The binding site on this type II toxin-antitoxin system death-on-curing family toxin, from Bacteroidota, mixes greasy side chains with charged ones across several helices. A binder has to cover the nonpolar surface without stranding the polar groups beside it. All structures and binding changes here are predictions of a computational model, not observations.

Target sequence: MFSLEDVILYHDKAIELYGGSRGIRDYGLLDAALHRPWQTFGGEDLYPGCFEKAAAIAESVILNHPFIDGNKRTAFLLCEALLENSNYTINEETDVIYDFLIGYLWEN

Starting sequence of the three-helix minibinder: MEELKKLFSIALSLAAELGSEKGKKLYRDFREEFLEGDEDGSVETIIEKLMNFIKKAAKEIAEERKEKAAQ

The two are predicted to dock like this:
């Protein structure tokens, strides 16, 4: 799980590497974005795999726009960091989506 | 709304499957385009970039699996 400090470090890195103004526009929206990947419903993970968790934080940072600048860049760096720090969890939904997409792209 | 998250999930899972030098270059080009591109881009622009990468990555993974199966 990412702490607020971790997310701010990735934001600072995004600004350092690609430019823009450092800063948080809305702390509440940032807090919501960083917690979303580990939310549960009925005792079950809403985002059970590392790819789903990475996608959830990326989407939330992009749409919530919690930083002054670099929201898209920070979102991308965070999803990479989540995957890099996680052991990949192979799940059948990811494999099924992949198989359907491969079939669709090749036969259409 | 759900489209963006779904496409991110698919793109990242395909990126994790790319093993060839050509496949890794596809991810690096996509990553560079995303990170060095205009931050003011719309959600629709992000979706287009994700879809373009997914198409190319899925095709490359299919070729990698054919080559591996032939060994």
């Amino acid at each position: 799980m990412f702490s607020l400090e971790d997310v701010i470090l990735y934001h600072d890195k995004a600004i350092e590497l690609y430019g823009g103004s450092r800063g948080i526009r809305d702390y509440g929206l940032l807090d919501a974005a960083l917690h979303r990947p580990w939310q549960t419903f009925g005792g079950e993970d809403l985002y059970p795999g590392c790819f789903e968790k990475a996608a959830a934080i990326a989407e939330s940072v992009i749409l919530n726009h919690p930083f002054i600048d670099g929201n898209k860049r920070t979102a991308f760096l965070l999803c990479e960091a989540l995957l890099e720090n996680s052991n990949y969890t192979i799940n059948e939904e990811t494999d099924v989506i992949y198989d359907f997409l491969i079939g669709y792209l090749w036969e259409n | 709304m759900e489209e963006l998250k779904k496409l991110f999930s698919i793109a990242l899972s395909l990126a994790a499957e790319l093993g060839s030098e050509k496949g890794k270059k596809l991810y690096r080009d996509f990553r560079e385009e995303f990170l060095e591109g205009d931050e003011d881009g719309s959600v629709e622009t992000i979706i287009e970039k994700l879809m373009n990468f997914i198409k190319k990555a899925a095709k490359e993974i299919a070729e990698e699996r054919k080559e591996k199966a032939a060994q």

Binder helix 1 lies along target F51, A55, E59 and I62, while helix 2 and the following loop meet target K72, R73, F76 and E80. Each mutant is built from the parent sequence, meaning the best design at that point.

## Mutant 1

I10F, I46F and K59F in the binder, compared with the parent sequence, produce much looser predicted binding. In helix 1, F10 adds target Y98 to the contacts with I97 and L101. In helix 3, F59 reaches target W106, but F46 keeps only target I62 and loses K72. The new aromatic contacts appear not to compensate, and the parent stands.

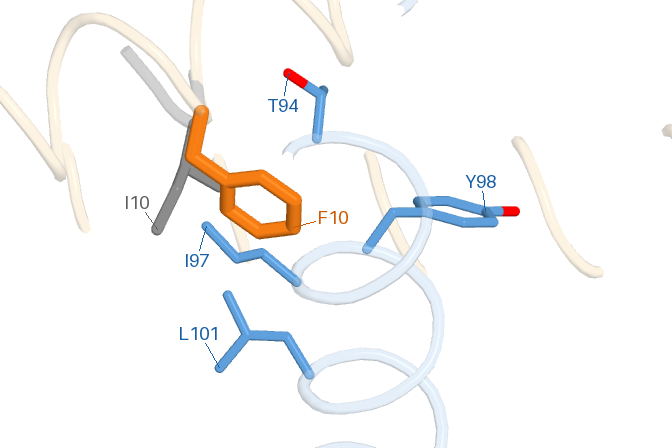
I10F beside target T94, I97, Y98 and L101, with the old side chain gray, the new one orange and target residues blue. Dashes in these pictures mark polar contacts in a single prediction; the text follows the consensus of the predictions, so the two can differ.

## Mutant 2

Per the model, L4V, R31A and A62E probably impair recognition of the target severely. Binder L4 rests on target E59, I62 and L63, whereas the shorter valine only grazes E59. A31 still touches target F76 but cannot make arginine's salt bridge to E80, and binder E62 finds no lasting partner. Either shortened side chain could explain the loss.

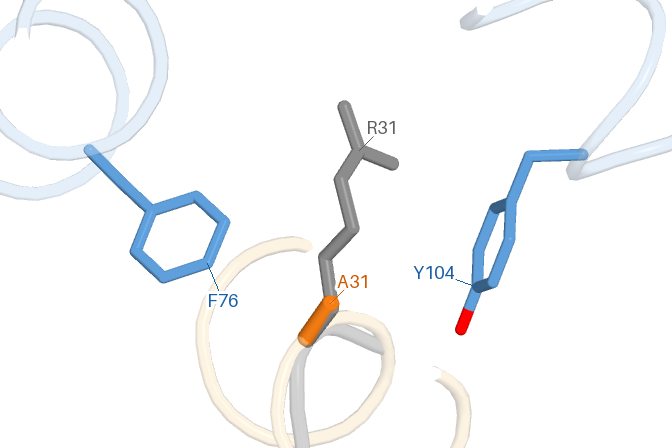
R31A with target F76 and Y104, the old binder overlaid on the new pose.

## Mutant 3

Were the binder to take on L4M, L14I and I54M, the predicted result would be a loss of binding. M4 keeps all of leucine's partners. I14 only brushes target L101, and M54 in helix 3 gives up its packing on that residue. Thinner coverage of L101 may contribute, despite new hydrogen bonds elsewhere.

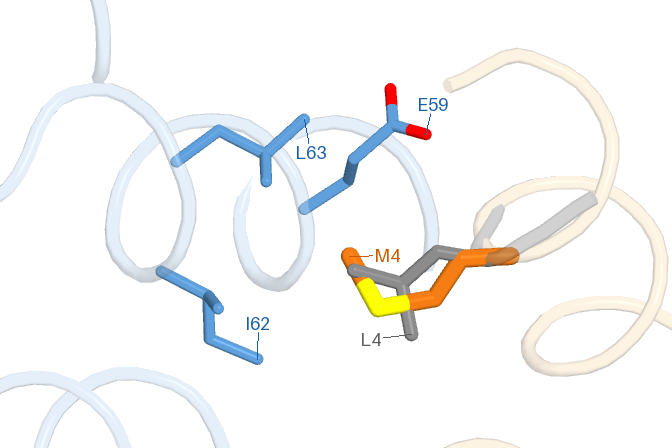
L4M next to target E59, I62 and L63.

## Mutant 4

If L4K, L12D, E39L and A58H are made, predicted binding is likely to be far poorer. The model cannot place this binder reliably, so only the old contacts offer clues. Binder L4 and L12 become charged, although L12 sits against nonpolar target A54, C79 and L83. E39L removes the carboxylate paired with target R73. Binder position 58 has no stable contact to lose.

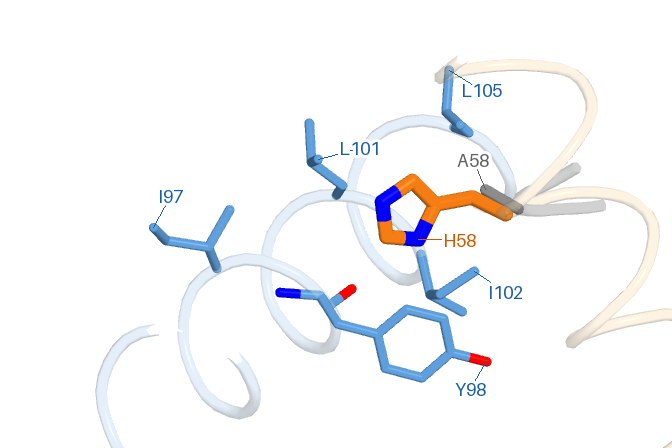
A58H overlaid on the earlier design's pose, near target I97, Y98, L101, I102 and L105.

## Mutant 5

L4Y, E63T and R65F produce much looser predicted binding than the parent sequence, again without a trustworthy pose. Binder positions 63 and 65 in helix 3 have little or no target contact in the parent. Suspicion therefore falls on Y4, whose ring may fit poorly against target I62 and L63.

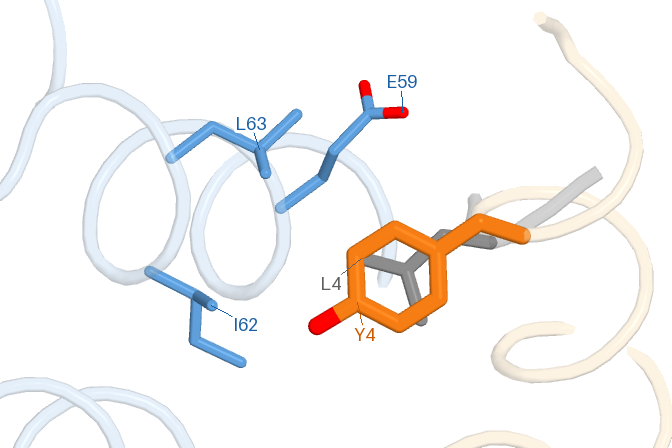
L4Y with target E59, I62 and L63.

## Mutant 6

Per the model, K5M, F34Y and I61V probably enhance recognition of the target. M5 keeps lysine's contacts with target Y47, A55, A56 and E59, but carries no charge into this partly nonpolar patch. Y34 retains the packing on target K72 and F76 and adds a hydrogen bond to the K72 backbone. Binder position 61 stays out of steady contact. Both interface substitutions are plausible contributors, and all three carry forward in the new parent sequence.

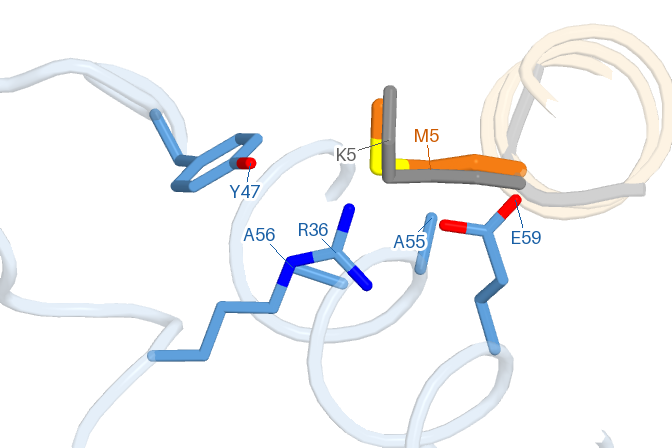
K5M among target R36, Y47, A55, A56 and E59, the old binder overlaid on the new pose.

## Mutant 7

With L4H, A15N and E17Y, the expected result is a loss of binding. Y17 in helix 1 gains packing on target I90 and T94 and hydrogen bonds to T94, while N15 stays clear of the target. However, H4 loses all of leucine's contacts, and binder S13 leaves target F51. The weakened grip of helix 1 may outweigh the tyrosine's gains.

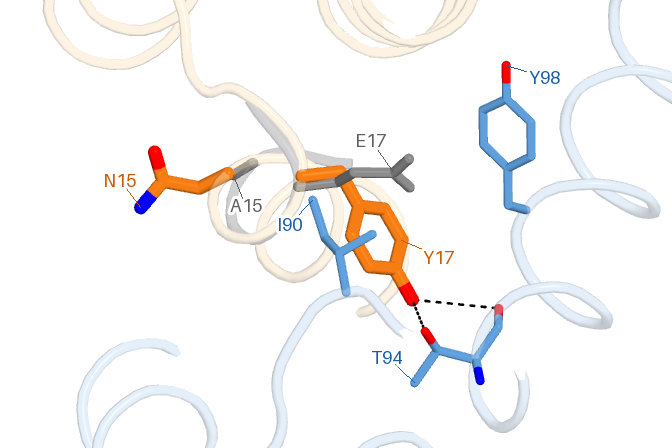
E17Y and A15N near target I90, T94 and Y98, the old binder overlaid on the new pose.

## Mutant 8

If Y34F, E36D and V43A are made, modelled binding is likely to be poorer. F34 still packs on target K72 and F76 and bonds to K72 through its own backbone, but the hydroxyl's hydrogen bond is gone. Binder positions 36 and 43 are marginal contacts before and after. The hydroxyl may matter, though the pose also shifts.

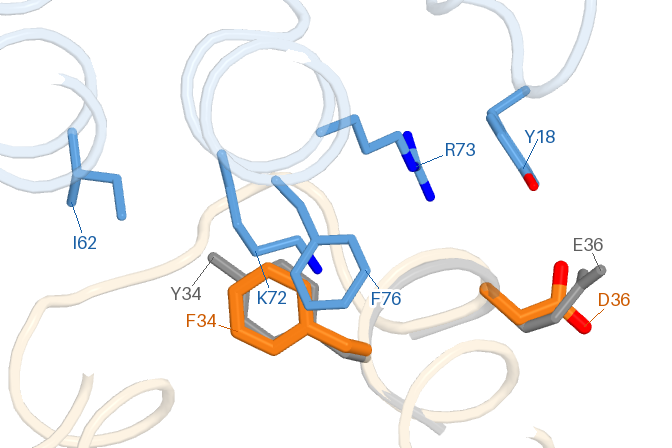
Y34F and E36D with target Y18, I62, K72, R73 and F76.

## Mutant 9

L4V, M5I and S9A produce much looser predicted binding than the parent sequence. V4 loses target I62 and L63, and I5 loses target A55 and the backbone hydrogen bond to E59. A9 settles against target F51 and E52. Two side chains branched close to the backbone seem to give the start of helix 1 too little reach.

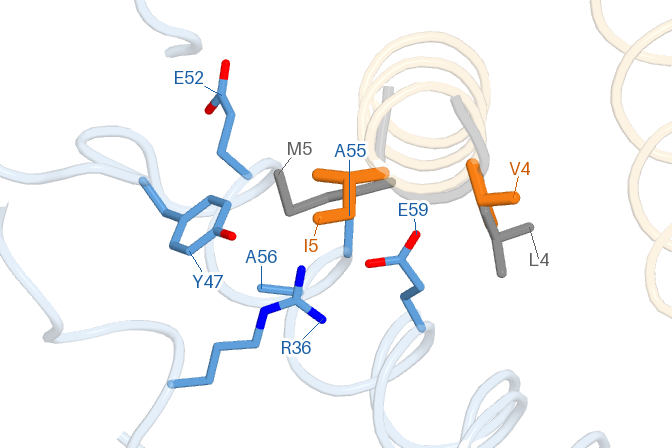
M5I and L4V by target R36, Y47, E52, A55, A56 and E59, the old binder overlaid on the new pose.

## Mutant 10

Per the model, E2S, K6A and S9A probably enhance recognition of the target. At the binder's N-terminus, S2 replaces a glutamate that skims target E59 and forms a hydrogen bond to it, plausibly turning repulsion into attraction. A6 makes no steady contact and A9 only light ones, though alanine generally favors a helix. Binder M5 loses its backbone bond to E59, while I54 gains target L105. This mutant becomes the parent sequence.

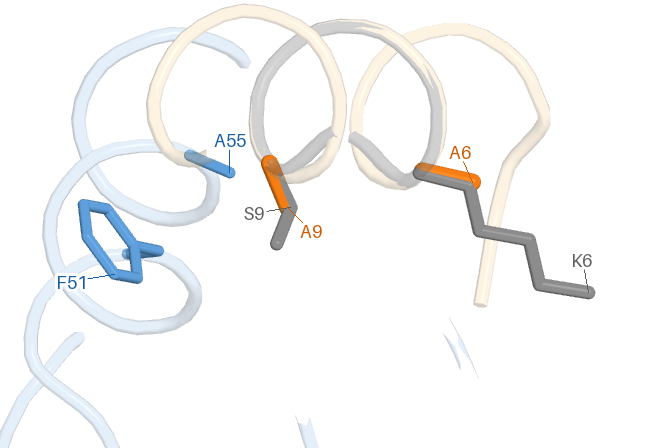
S9A and K6A near target F51 and A55, the old binder overlaid on the new pose.

## Mutant 11

Were the binder to take on M5V, A9F and A16V, the predicted result would be a large loss of binding. V5 no longer reaches target Y47 or A56, and V16 loses target Y88. F9 gains packing on target F51, E52 and I97, but binder L4 and F8 lose target L63 and C79, respectively. The added bulk may unseat helix 1.

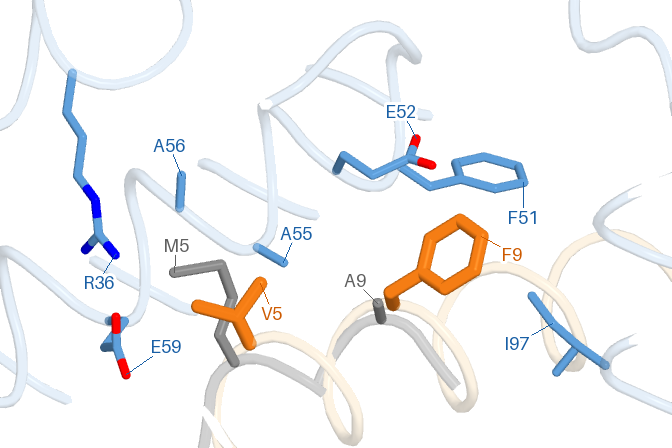
M5V and A9F with target R36, F51, E52, A55, A56, E59 and I97.

## Mutant 12

If M5P, L12I and R31E are made, predicted binding is likely to be far poorer. No reliable pose emerges. Proline may distort binder helix 1, isoleucine reshapes the side chain that meets target C79 and L83, and E31 puts an acid where arginine pairs with target E80.

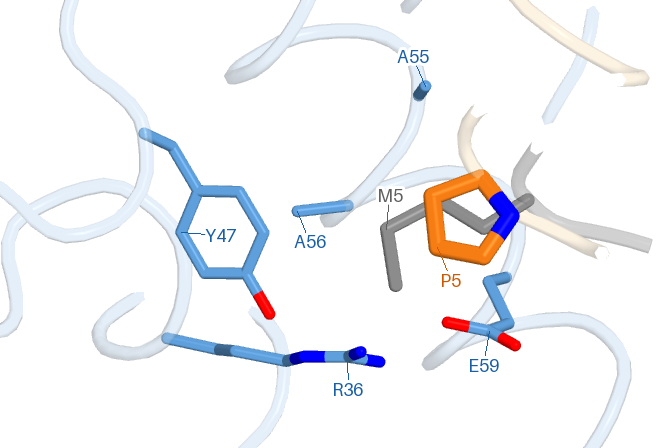
M5P beside target R36, Y47, A55, A56 and E59.

## Mutant 13

S2F, M5I, Y34F and K55E produce looser predicted binding than the parent sequence. F2 trades the hydrogen bond to target E59 for packing on Y104, and F34 lacks the bond to the target K72 backbone. Binder E55 loses only a faint contact. Here I5 keeps all of methionine's partners, so isoleucine can reach them, and the missing side-chain hydrogen bonds are a likelier cause.

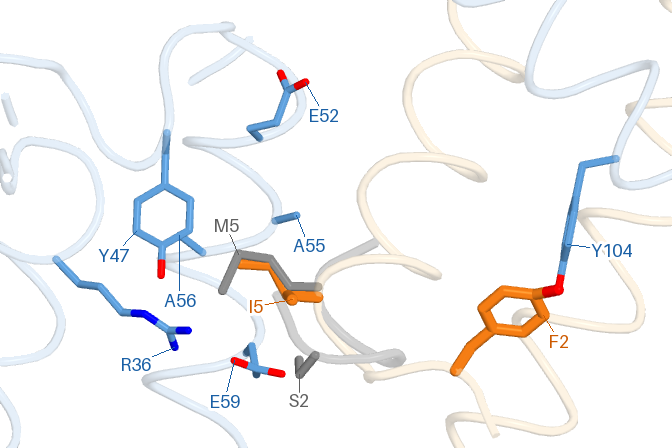
M5I and S2F with target R36, Y47, E52, A55, A56, E59 and Y104.

## Mutant 14

Per the model, A9M, L12Y and E17N probably impair recognition of the target. M9 packs on target F51 and E52, Y12 adds target F76 to C79 and L83, and N17 keeps target I90 while removing a charge near D95. These look favorable, but binder F8 loses target C79 and binder K59 loses W106. Crowding along helix 1 is a possible reason.

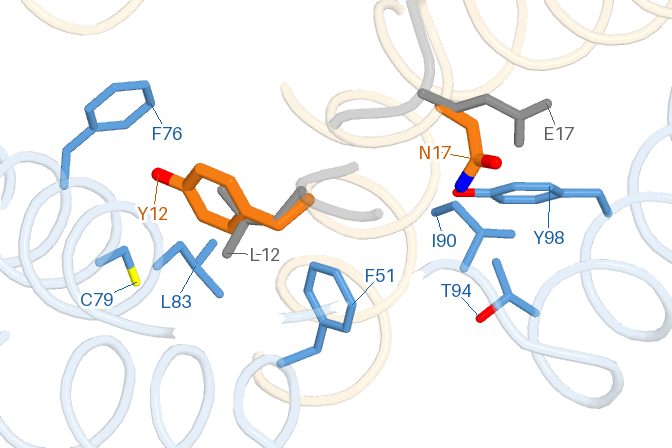
L12Y and E17N among target F51, F76, C79, L83, I90, T94 and Y98.

## Mutant 15

With E17K, L35F and E36G, the expected result is a large loss of binding. K17 forms a salt bridge with target D95, and F35 keeps leucine's contacts with target Y18, R73, F76 and L77. G36 loses target Y18, and binder E39 loses its bond to the R73 backbone. Glycine may loosen the end of helix 2, but the contacts do not explain so large a drop.

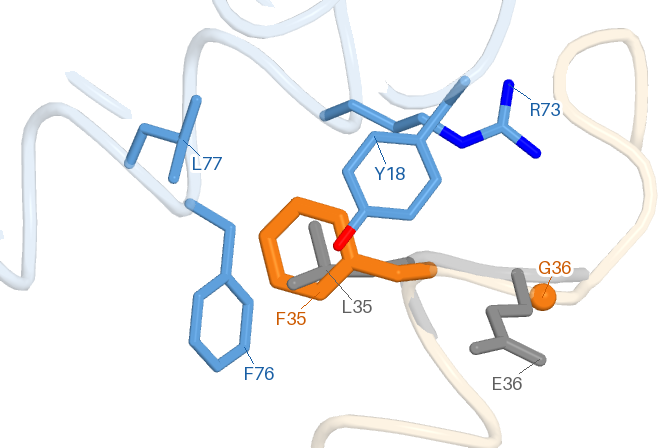
L35F and E36G against target Y18, R73, F76 and L77.

## Mutant 16

If L4F, I46Y and K59Y are made, modelled binding is likely to be far poorer. F4 loses target L63, Y46 and the unchanged binder F8 both lose target I62, and Y59 gives up target W106 for a slight touch on I102. As in mutant 1, a ring at position 46 appears to disturb the packing between target I62 and K72.

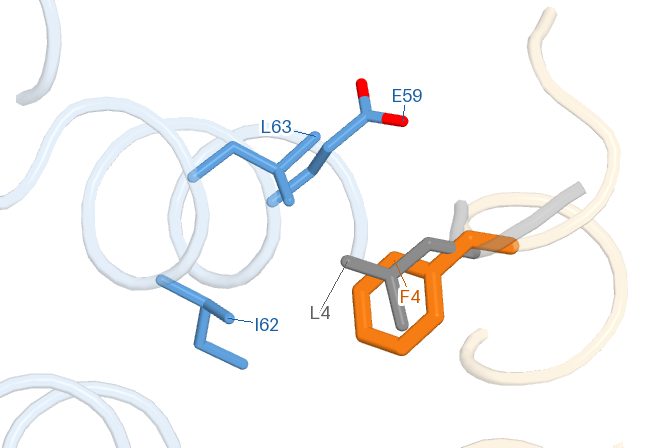
L4F beside target E59, I62 and L63.

## Mutant 17

D40N, G41A, K59P and K68R produce tighter predicted binding than the parent sequence. None of the new residues holds a steady target contact: loop positions 40 and 41 let go of target K72, and P59 leaves W106. Binder E39 gains a hydrogen bond to the target G70 backbone, though it also nears the acidic D69. The loop may be better seated, but the contacts leave the gain largely unexplained. All four substitutions are kept.

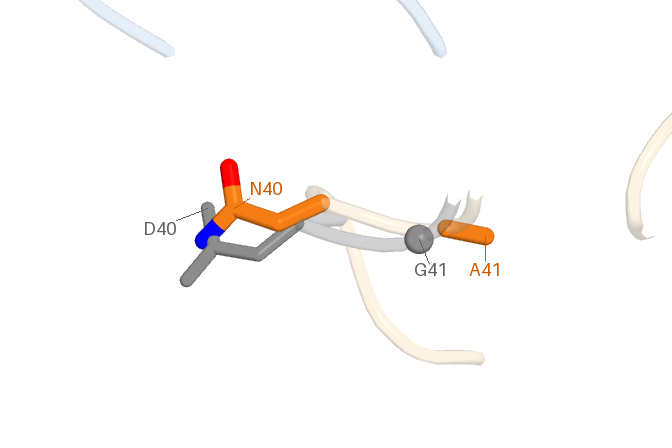
G41A and D40N, with no target residue close enough to be drawn.

## What the predictions favor

Mutant 17 is the best design overall and carries the substitutions of mutants 6 and 10. Its predicted binding is far better than that of the starting design, and its modelled interface is confident.

Final sequence: MSELMALFAIALSLAAELGSEKGKKLYRDFREEYLEGDENASVETIIEKLMNFIKKAAPEVAEERKERAAQ

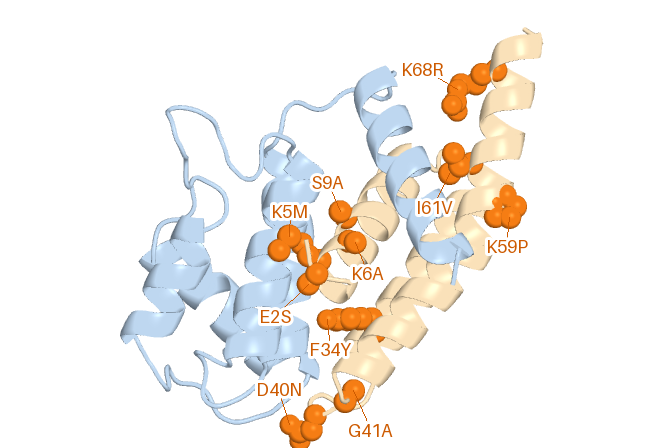
The final complex, with the target pale blue, the binder pale orange and side chains that differ from the start as orange spheres.

No substitution is tested alone, so these preferences are inferences. On helix 1, the predictions favor a fitted nonpolar face: binder L4 on target I62 and L63, M5 on Y47 and A56, F8 on A55 and I62, and L12 on C79 and L83. Binder positions 9 and 16, beside target F51, do best when small, and position 2 suits a neutral hydrogen-bond donor for target E59.

Helix 2 and its loop combine packing with polar pairing. Binder Y34 and L35 cover target F76, with the tyrosine bonded to the K72 backbone. Binder R31 pairs with target E80, and binder E39 with target R73. On helix 3, aliphatic I46 spans target I62 and K72.

The predictions argue against replacing binder L4, since every mutant that does so loses ground. They also disfavor rings at position 46, bulk at 9, charge or bulk at 12, and removal of the Y34 hydroxyl or the R31 and E39 salt bridges. Added contacts repeatedly fail to improve predicted binding when the existing packing is disturbed.